The target is a BACON domain-containing protein from Segatella maculosa.

Target sequence: MKTTSFFASAAKAAFALAAVVMMSATFTSCSKDSDDDNLPESKAQTVTLDDVEIKVEKSTLTNVGDNPHYYWLSLELEAGKEATTVLIALETSMHNGKQINLTEQKTKESDGWSVTVLKGSKWLFSGQEAKNDAYKFSSGTMKLNVNPATKDVEVKLTGGEITTPSGLFGDGKKHTLAISYKGTAEK

Starting binder sequence: QSYYLRRFRKEAKKYKKEYEEAGESDRSRVFAEFAHLAFRYANLVPEEDKEEFEEAVEEMVEFFKEN

In silico complex, binder last:
Amino acid sequence: MKTTSFFASAAKAAFALAAVVMMSATFTSCSKDSDDDNLPESKAQTVTLDDVEIKVEKSTLTNVGDNPHYYWLSLELEAGKEATTVLIALETSMHNGKQINLTEQKTKESDGWSVTVLKGSKWLFSGQEAKNDAYKFSSGTMKLNVNPATKDVEVKLTGGEITTPSGLFGDGKKHTLAISYKGTAEK
Amino acid sequence: QSYYLRRFRKEAKKYKKEYEEAGESDRSRVFAEFAHLAFRYANLVPEEDKEEFEEAVEEMVEFFKEN
């Protein structure tokens, strides 16, 4: 059941998202009124997880621990104890405005970006920039823009595919992820 | 025990306390921040402490499920 349904859904979602991004960038850049690309936040901002599009209900931006350069961005997709949450870690001086290849693991230990998805209290998957084959995306790109002073945030993640081994930080299943969000974070 | 495991346990207590004091609308966020902390420490805790680290995370997850 899940194998056939999951594979078909993941392939369609990843392909559709990549195609839409390519077409939009091409035509908007060349001939149309592209100067309106930074329109105010739409209330229909979403995360697509395993081919299911889910509205982002709340975002939070937190400067964490003793490091003034590290931030955690949390996207809560629904209210309640079983809500799905996307957690993104970044260092603003390294990642702001950069096109990130999710398959590249360029740092060591816990340095760099990470992307973790929870459903309720369970980790579905966890991907990171630090070298570790267990926590590696097999495809996808991400672009992040975070302004700590205004709390304005933007996330564009396309074509994410990942399987995190069954255990504490993953459920061992293949997942797909895409994100399109722009808003002002709380906290 | 290692420095990172001791530090993780100390930080986890702070999140447990914050969770106990939080209103219903903040509890999911507090758990999500703990979850992020746990994943970060998974990269730092040395191999000889991994079993104890995982038990500590699981204990916290069980606490959050029940509260």

Every structure described here is computed, and every statement about binding is a prediction rather than a measurement.

## Trial 1: F31R and E58Q

With F31R and E58Q, the binder scores about the same as its parent, the starting design. Phe31, in the binder's second helix, rests against the target's Leu118 and Ser121, whereas arginine hydrogen-bonds to the backbone of Gly80, perhaps an even trade. In the third helix, Gln58 only grazes the target's Leu168, as Glu58 does. Neither replacement is kept.

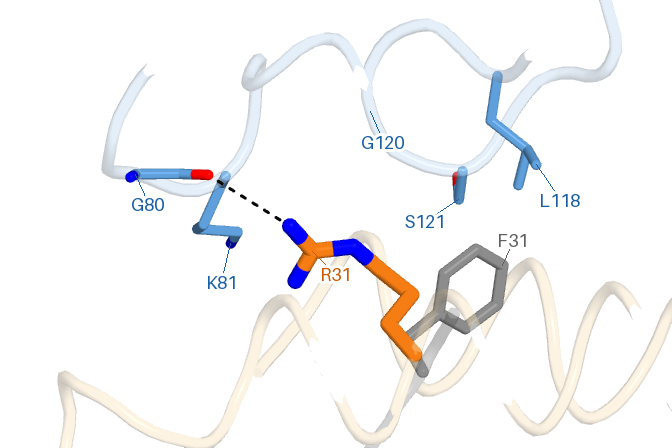
F31R near the target's Gly80, Leu118 and Ser121, with the old side chain gray, the new one orange and target residues blue. Dashes in these pictures mark polar contacts in a single prediction; a bond that most other predictions lack is treated as absent in the text.

## Trial 2: Y15I and S25W

The pair Y15I and S25W is predicted to bind far worse. In a binder loop, tryptophan reaches the target's Glu57, Lys58, Glu78 and Ala79, where serine only brushes Lys58. In the first helix, isoleucine loses Tyr15's faint contact with the target's Trp72. The binder's Glu33 also loses its hydrogen bond to the target's Thr62. The added bulk may unsettle the fit, or Tyr15 may support the binder's fold. The parent stays.

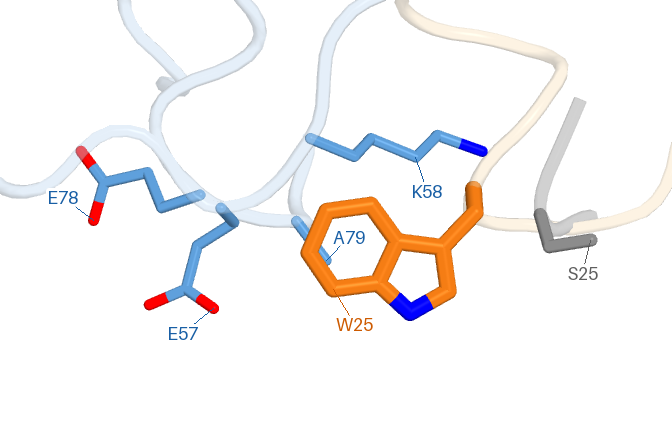
S25W beside the target's Glu57, Lys58, Glu78 and Ala79.

## Trial 3: L37Y and V61P

The modelled interface deteriorates sharply with L37Y and V61P. Tyr37 meets the target's Trp72 more fully than leucine does, but Pro61 gives up valine's contact with the target's Trp123. Proline lacks the backbone NH needed for helical hydrogen bonding, so a distorted third helix is a plausible cause. Both are discarded.

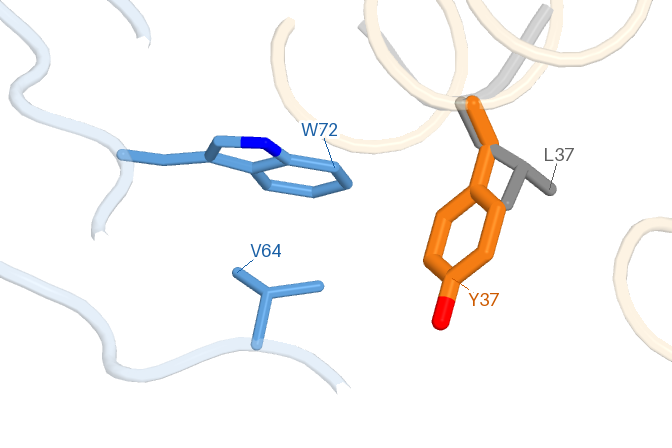
L37Y with the target's Val64 and Trp72.

## Trial 4: F31L and L37N

Combining F31L with L37N leaves predicted binding essentially unchanged. Leu31 lies against the target's Gly120 and Ser121 instead of Leu118 and Ser121, while Asn37 makes fuller contact with the target's Trp72. Position 31 apparently can do without an aromatic ring, but the parent is retained.

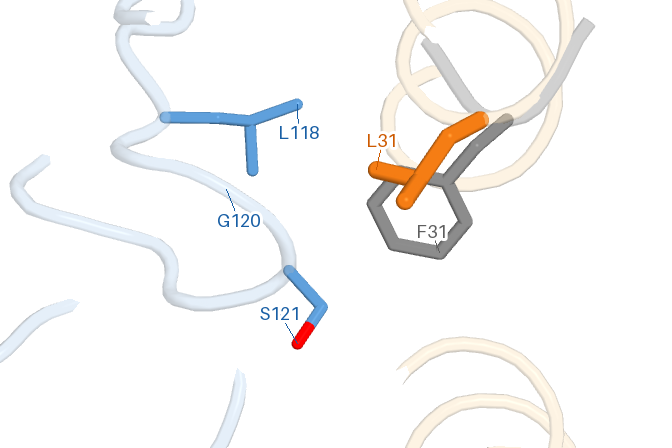
F31L near the target's Leu118, Gly120 and Ser121.

## Trial 5: F31P and F53E

F31P together with F53E is far inferior by the score. Neither new residue holds a contact: position 31 leaves the target's Leu118 and Ser121, and position 53 leaves its Phe169. Proline may disrupt the second helix, and charged glutamate is a poor substitute in a contact between aromatic rings. Either could account for the loss, and both are dropped.

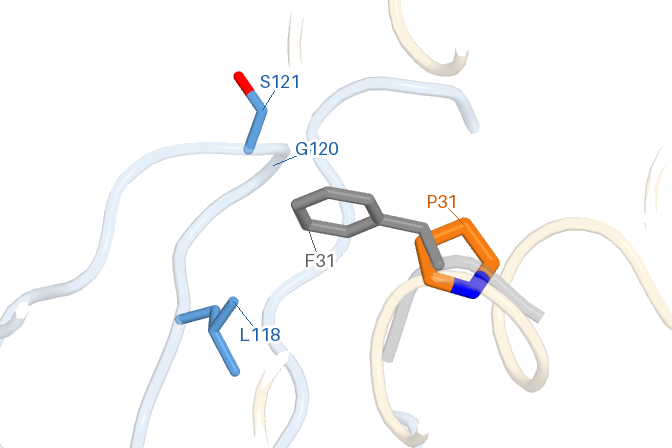
F31P with the target's Leu118, Gly120 and Ser121.

## Trial 6: A42G and E58M

A42G and E58M make little difference to the score. Without alanine's methyl group, binder position 42 scarcely reaches the target's Phe169, while methionine settles against the target's Leu168 more fully than glutamate does. One hydrophobic contact may offset the other. The parent is unchanged.

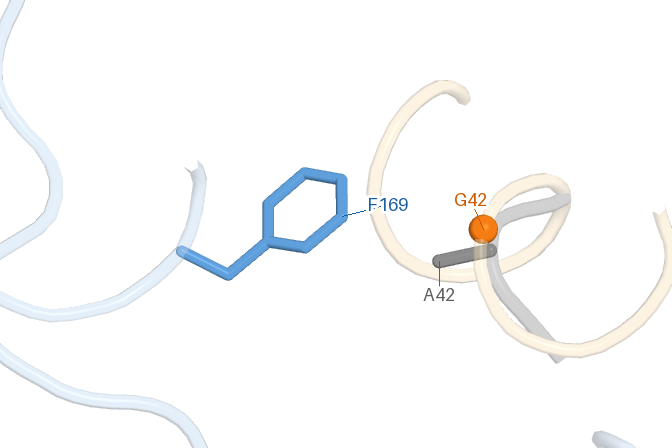
A42G next to the target's Phe169.

## Trial 7: F31H and F39A

A binder carrying F31H and F39A is predicted to bind worse. Phe39, in the second helix, covers the target's Ser126, Gln128, Tyr135 and Phe169, whereas alanine only skims Thr116 and Phe169. His31 keeps the contact with the target's Ser121 but not Leu118. Since arginine and leucine also lose Leu118 in designs that hold their score, the space vacated at 39 is the likelier cause. Neither edit is carried forward.

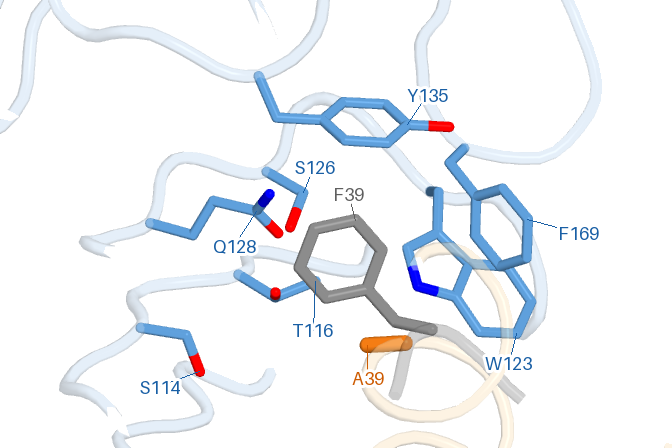
F39A among target residues including Thr116, Ser126, Gln128, Tyr135 and Phe169.

## Trial 8: Y15R and F39Y

Y15R with F39Y makes the modelled interface deteriorate greatly, which the contacts do not explain. Tyr39 preserves phenylalanine's contacts and adds a hydrogen bond to the target's Gln128, and Arg15 grazes the target's Trp72 just as tyrosine does. This trial and trial 2 both remove the binder's Tyr15, hinting at a structural role, although neither isolates it. The parent remains.

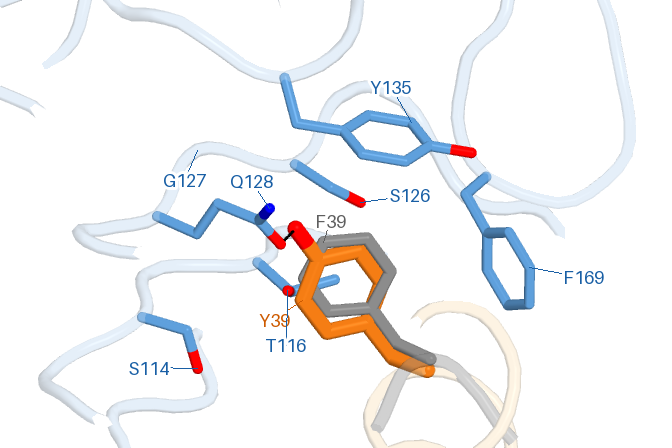
F39Y near the target's Ser126, Gln128, Tyr135 and Phe169.

## Trial 9: E33Q and V61T

The replacements E33Q and V61T are inferior by the score. Gln33 stays against the target's Trp72 but lacks glutamate's hydrogen bond to Thr62. Threonine resembles valine in shape but is more polar, and at position 61 it retains only a faint contact with the target's Trp123. The binder's Phe53 also parts from the target's Phe169, so a loosened third helix may contribute. The pair is set aside.

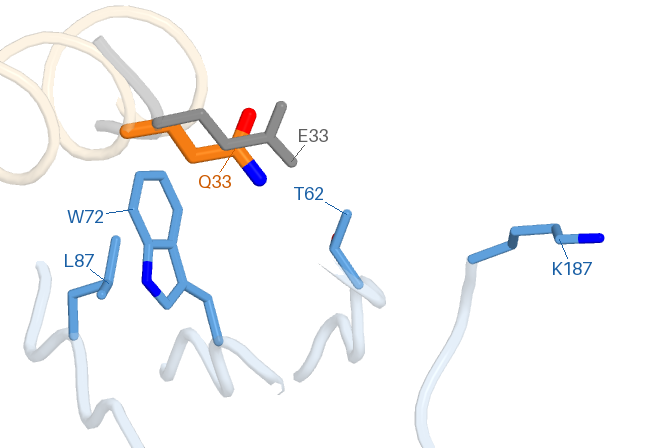
E33Q with the target's Thr62, Trp72, Leu87 and Lys187.

## Trial 10: A38R and V61A

Predicted binding is worse after A38R and V61A. Ala38 fits against the target's Trp123 and Phe169, while the much longer arginine reaches Tyr135 and Phe169 and hydrogen-bonds to Gln128. Position 61 trades the target's Trp123 for Leu168. The whole binder shifts, losing contacts with the target's Thr60 and Thr62, which suggests that arginine is too large for the original fit. Neither replacement is adopted.

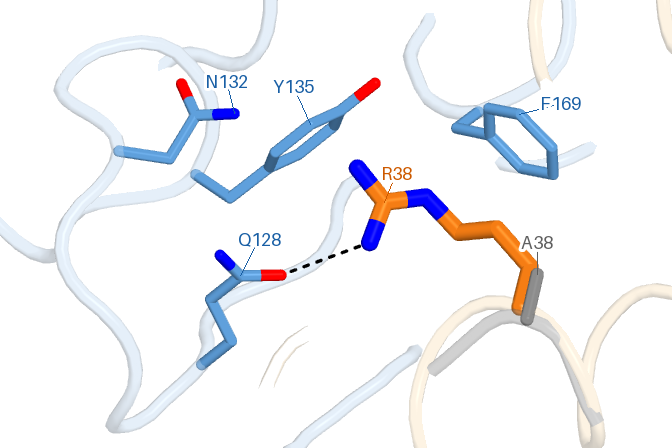
A38R near the target's Gln128, Tyr135 and Phe169, with the old binder laid onto the new pose.

## Trial 11: R29L and H36Y

With R29L and H36Y, the modelled interface deteriorates. Leu29 keeps arginine's contact with the target's Thr60 and removes a positive charge near its Lys187, which should help. Tyr36 still lies against the target's Trp72 and Ala89 and adds Leu87, but hydrogen-bonds to Tyr70 instead of Trp72. Histidine's smaller ring may suit this site better, though the contacts leave the cause open. The parent stays.

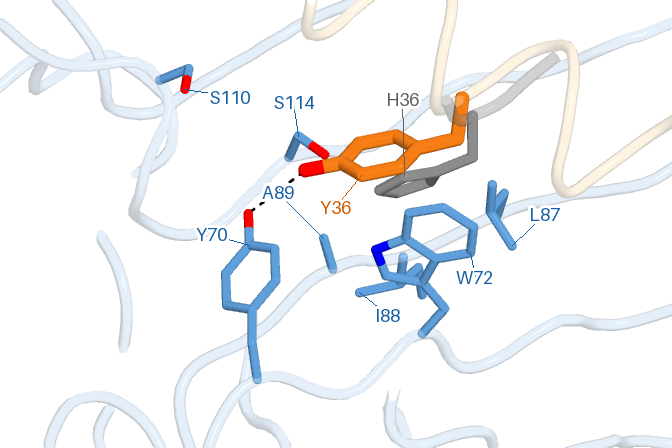
H36Y among the target's Tyr70, Trp72, Leu87 and Ala89.

## Trial 12: R27F and K65E

R27F and K65E give a design that is predicted to bind better. Arg27 has no lasting target contact, whereas phenylalanine lies against the target's Lys81. At the end of the third helix, Glu65 keeps lysine's contact with the target's Ser121, and adds a hydrogen bond to it, a salt bridge to Lys122 and a backbone hydrogen bond to Lys81. Removing two positive charges near these lysines probably helps, but the credit cannot be divided. This design becomes the parent.

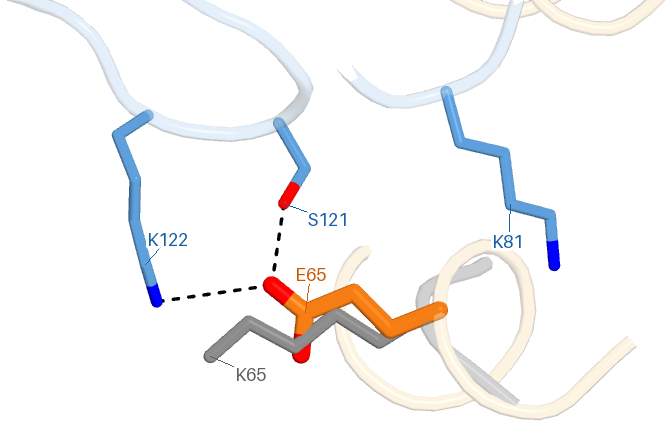
K65E with the target's Lys81, Ser121 and Lys122.

## Trial 13: F39H and E66R

F39H and E66R score about level with the new parent. His39 covers less of the target than phenylalanine does, but hydrogen-bonds to Thr116, Trp123 and Ser126 and still meets Phe169. Polar bonds may make up for the lost packing in this partly polar site. Arg66, like Glu66, only brushes the target's Lys81. Neither is kept.

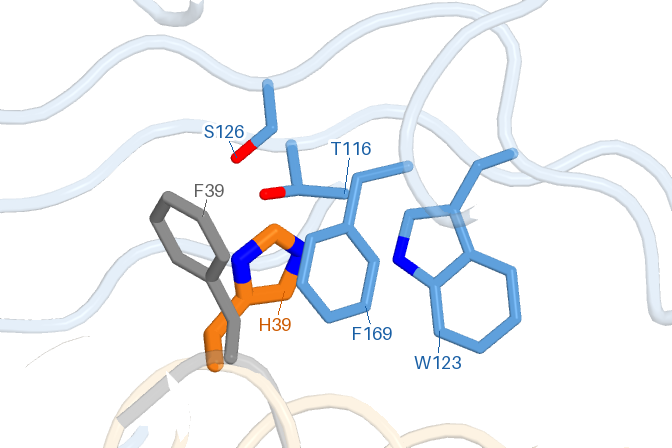
F39H near the target's Thr116, Trp123, Ser126 and Phe169, with the old binder laid onto the new pose.

## Trial 14: S28A and E33Q

The combination of S28A and E33Q is superior by the score. Ala28 gives up serine's hydrogen bond to the target's Gly80 backbone and sits lightly against Glu76, Glu78, Gly80 and Ala83. Alanine also favors helix formation, which may steady the start of the second helix. In this parent Glu33 forms a salt bridge with the target's Lys187, and Gln33 exchanges it for a hydrogen bond to Thr62. Glutamine lacks that bond in trial 9, so its value may depend on the surrounding residues. Both replacements enter the parent.

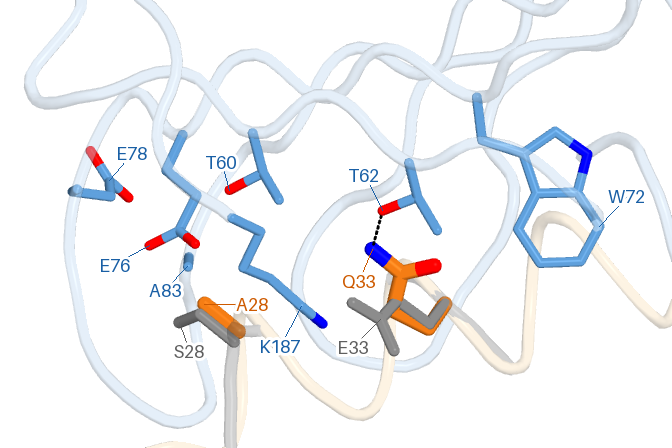
S28A and E33Q with target residues including Thr62, Glu76, Glu78, Ala83 and Lys187.

## Trial 15: A28L and V61L

Introducing A28L and V61L yields a binder predicted to bind worse. Both leucines add contact: Leu28 with the target's Glu76, Gly80, Lys81 and Ala83, and Leu61 with its Trp123. However, the binder's Phe27 loses the target's Gly120 and Ser121, and its Phe64 loses a backbone hydrogen bond to Lys81. The extra bulk may push these neighbors away. The parent is retained.

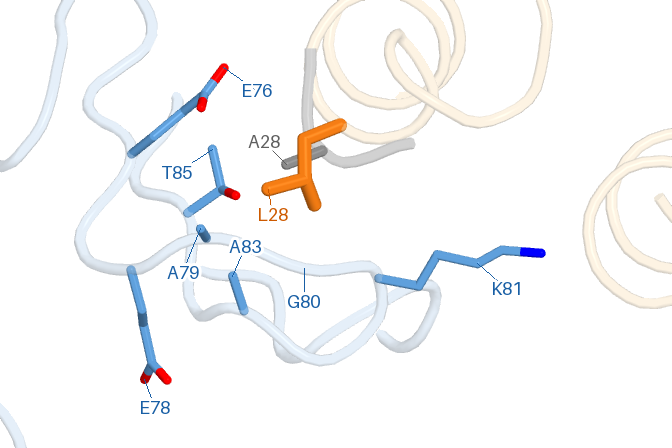
A28L near the target's Glu76, Gly80, Lys81 and Ala83.

## The resulting design

The best design comes from trial 14 and carries R27F, S28A, E33Q and K65E. It is far superior to the start by the score, and its interface is predicted with confidence.

Final binder sequence: QSYYLRRFRKEAKKYKKEYEEAGESDFARVFAQFAHLAFRYANLVPEEDKEEFEEAVEEMVEFFEEN

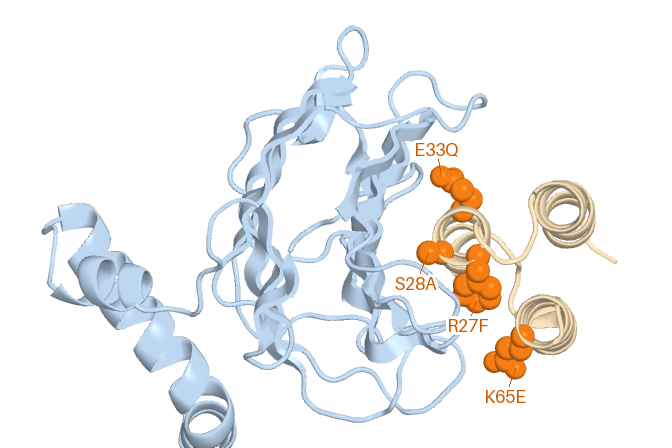
The whole final complex, with the target pale blue, the binder pale orange and the side chains that differ from the start as orange spheres.

## What the target wants

The predictions favor a second helix laid across the target's strands, with small side chains where the fit is close. The binder's Ala35, Ala38 and Ala42 meet a hydrophobic surface formed by the target's Leu118, Trp123 and Phe169, which its Phe31, Phe53 and Val57 cover further, out to Leu168. Position 39 appears to need a ring, with phenylalanine or histidine tolerated, while position 31 is more permissive. His36 lies against the target's Trp72 and hydrogen-bonds to Leu73 and Ser74.

Near the target's Lys81 and Ser121, the models favor an aromatic residue at binder position 27 and an acidic one at 65. They also favor alanine at 28 paired with glutamine at 33, which bonds to the target's Thr62.

The predictions argue against helical prolines, bulk at 28 or 38, a charge at 53, and replacing Tyr15 or Val61, although each warning rests on paired edits. Extra contacts at one position can accompany a poorer score, so each replacement is best judged by what happens across the whole modelled interface.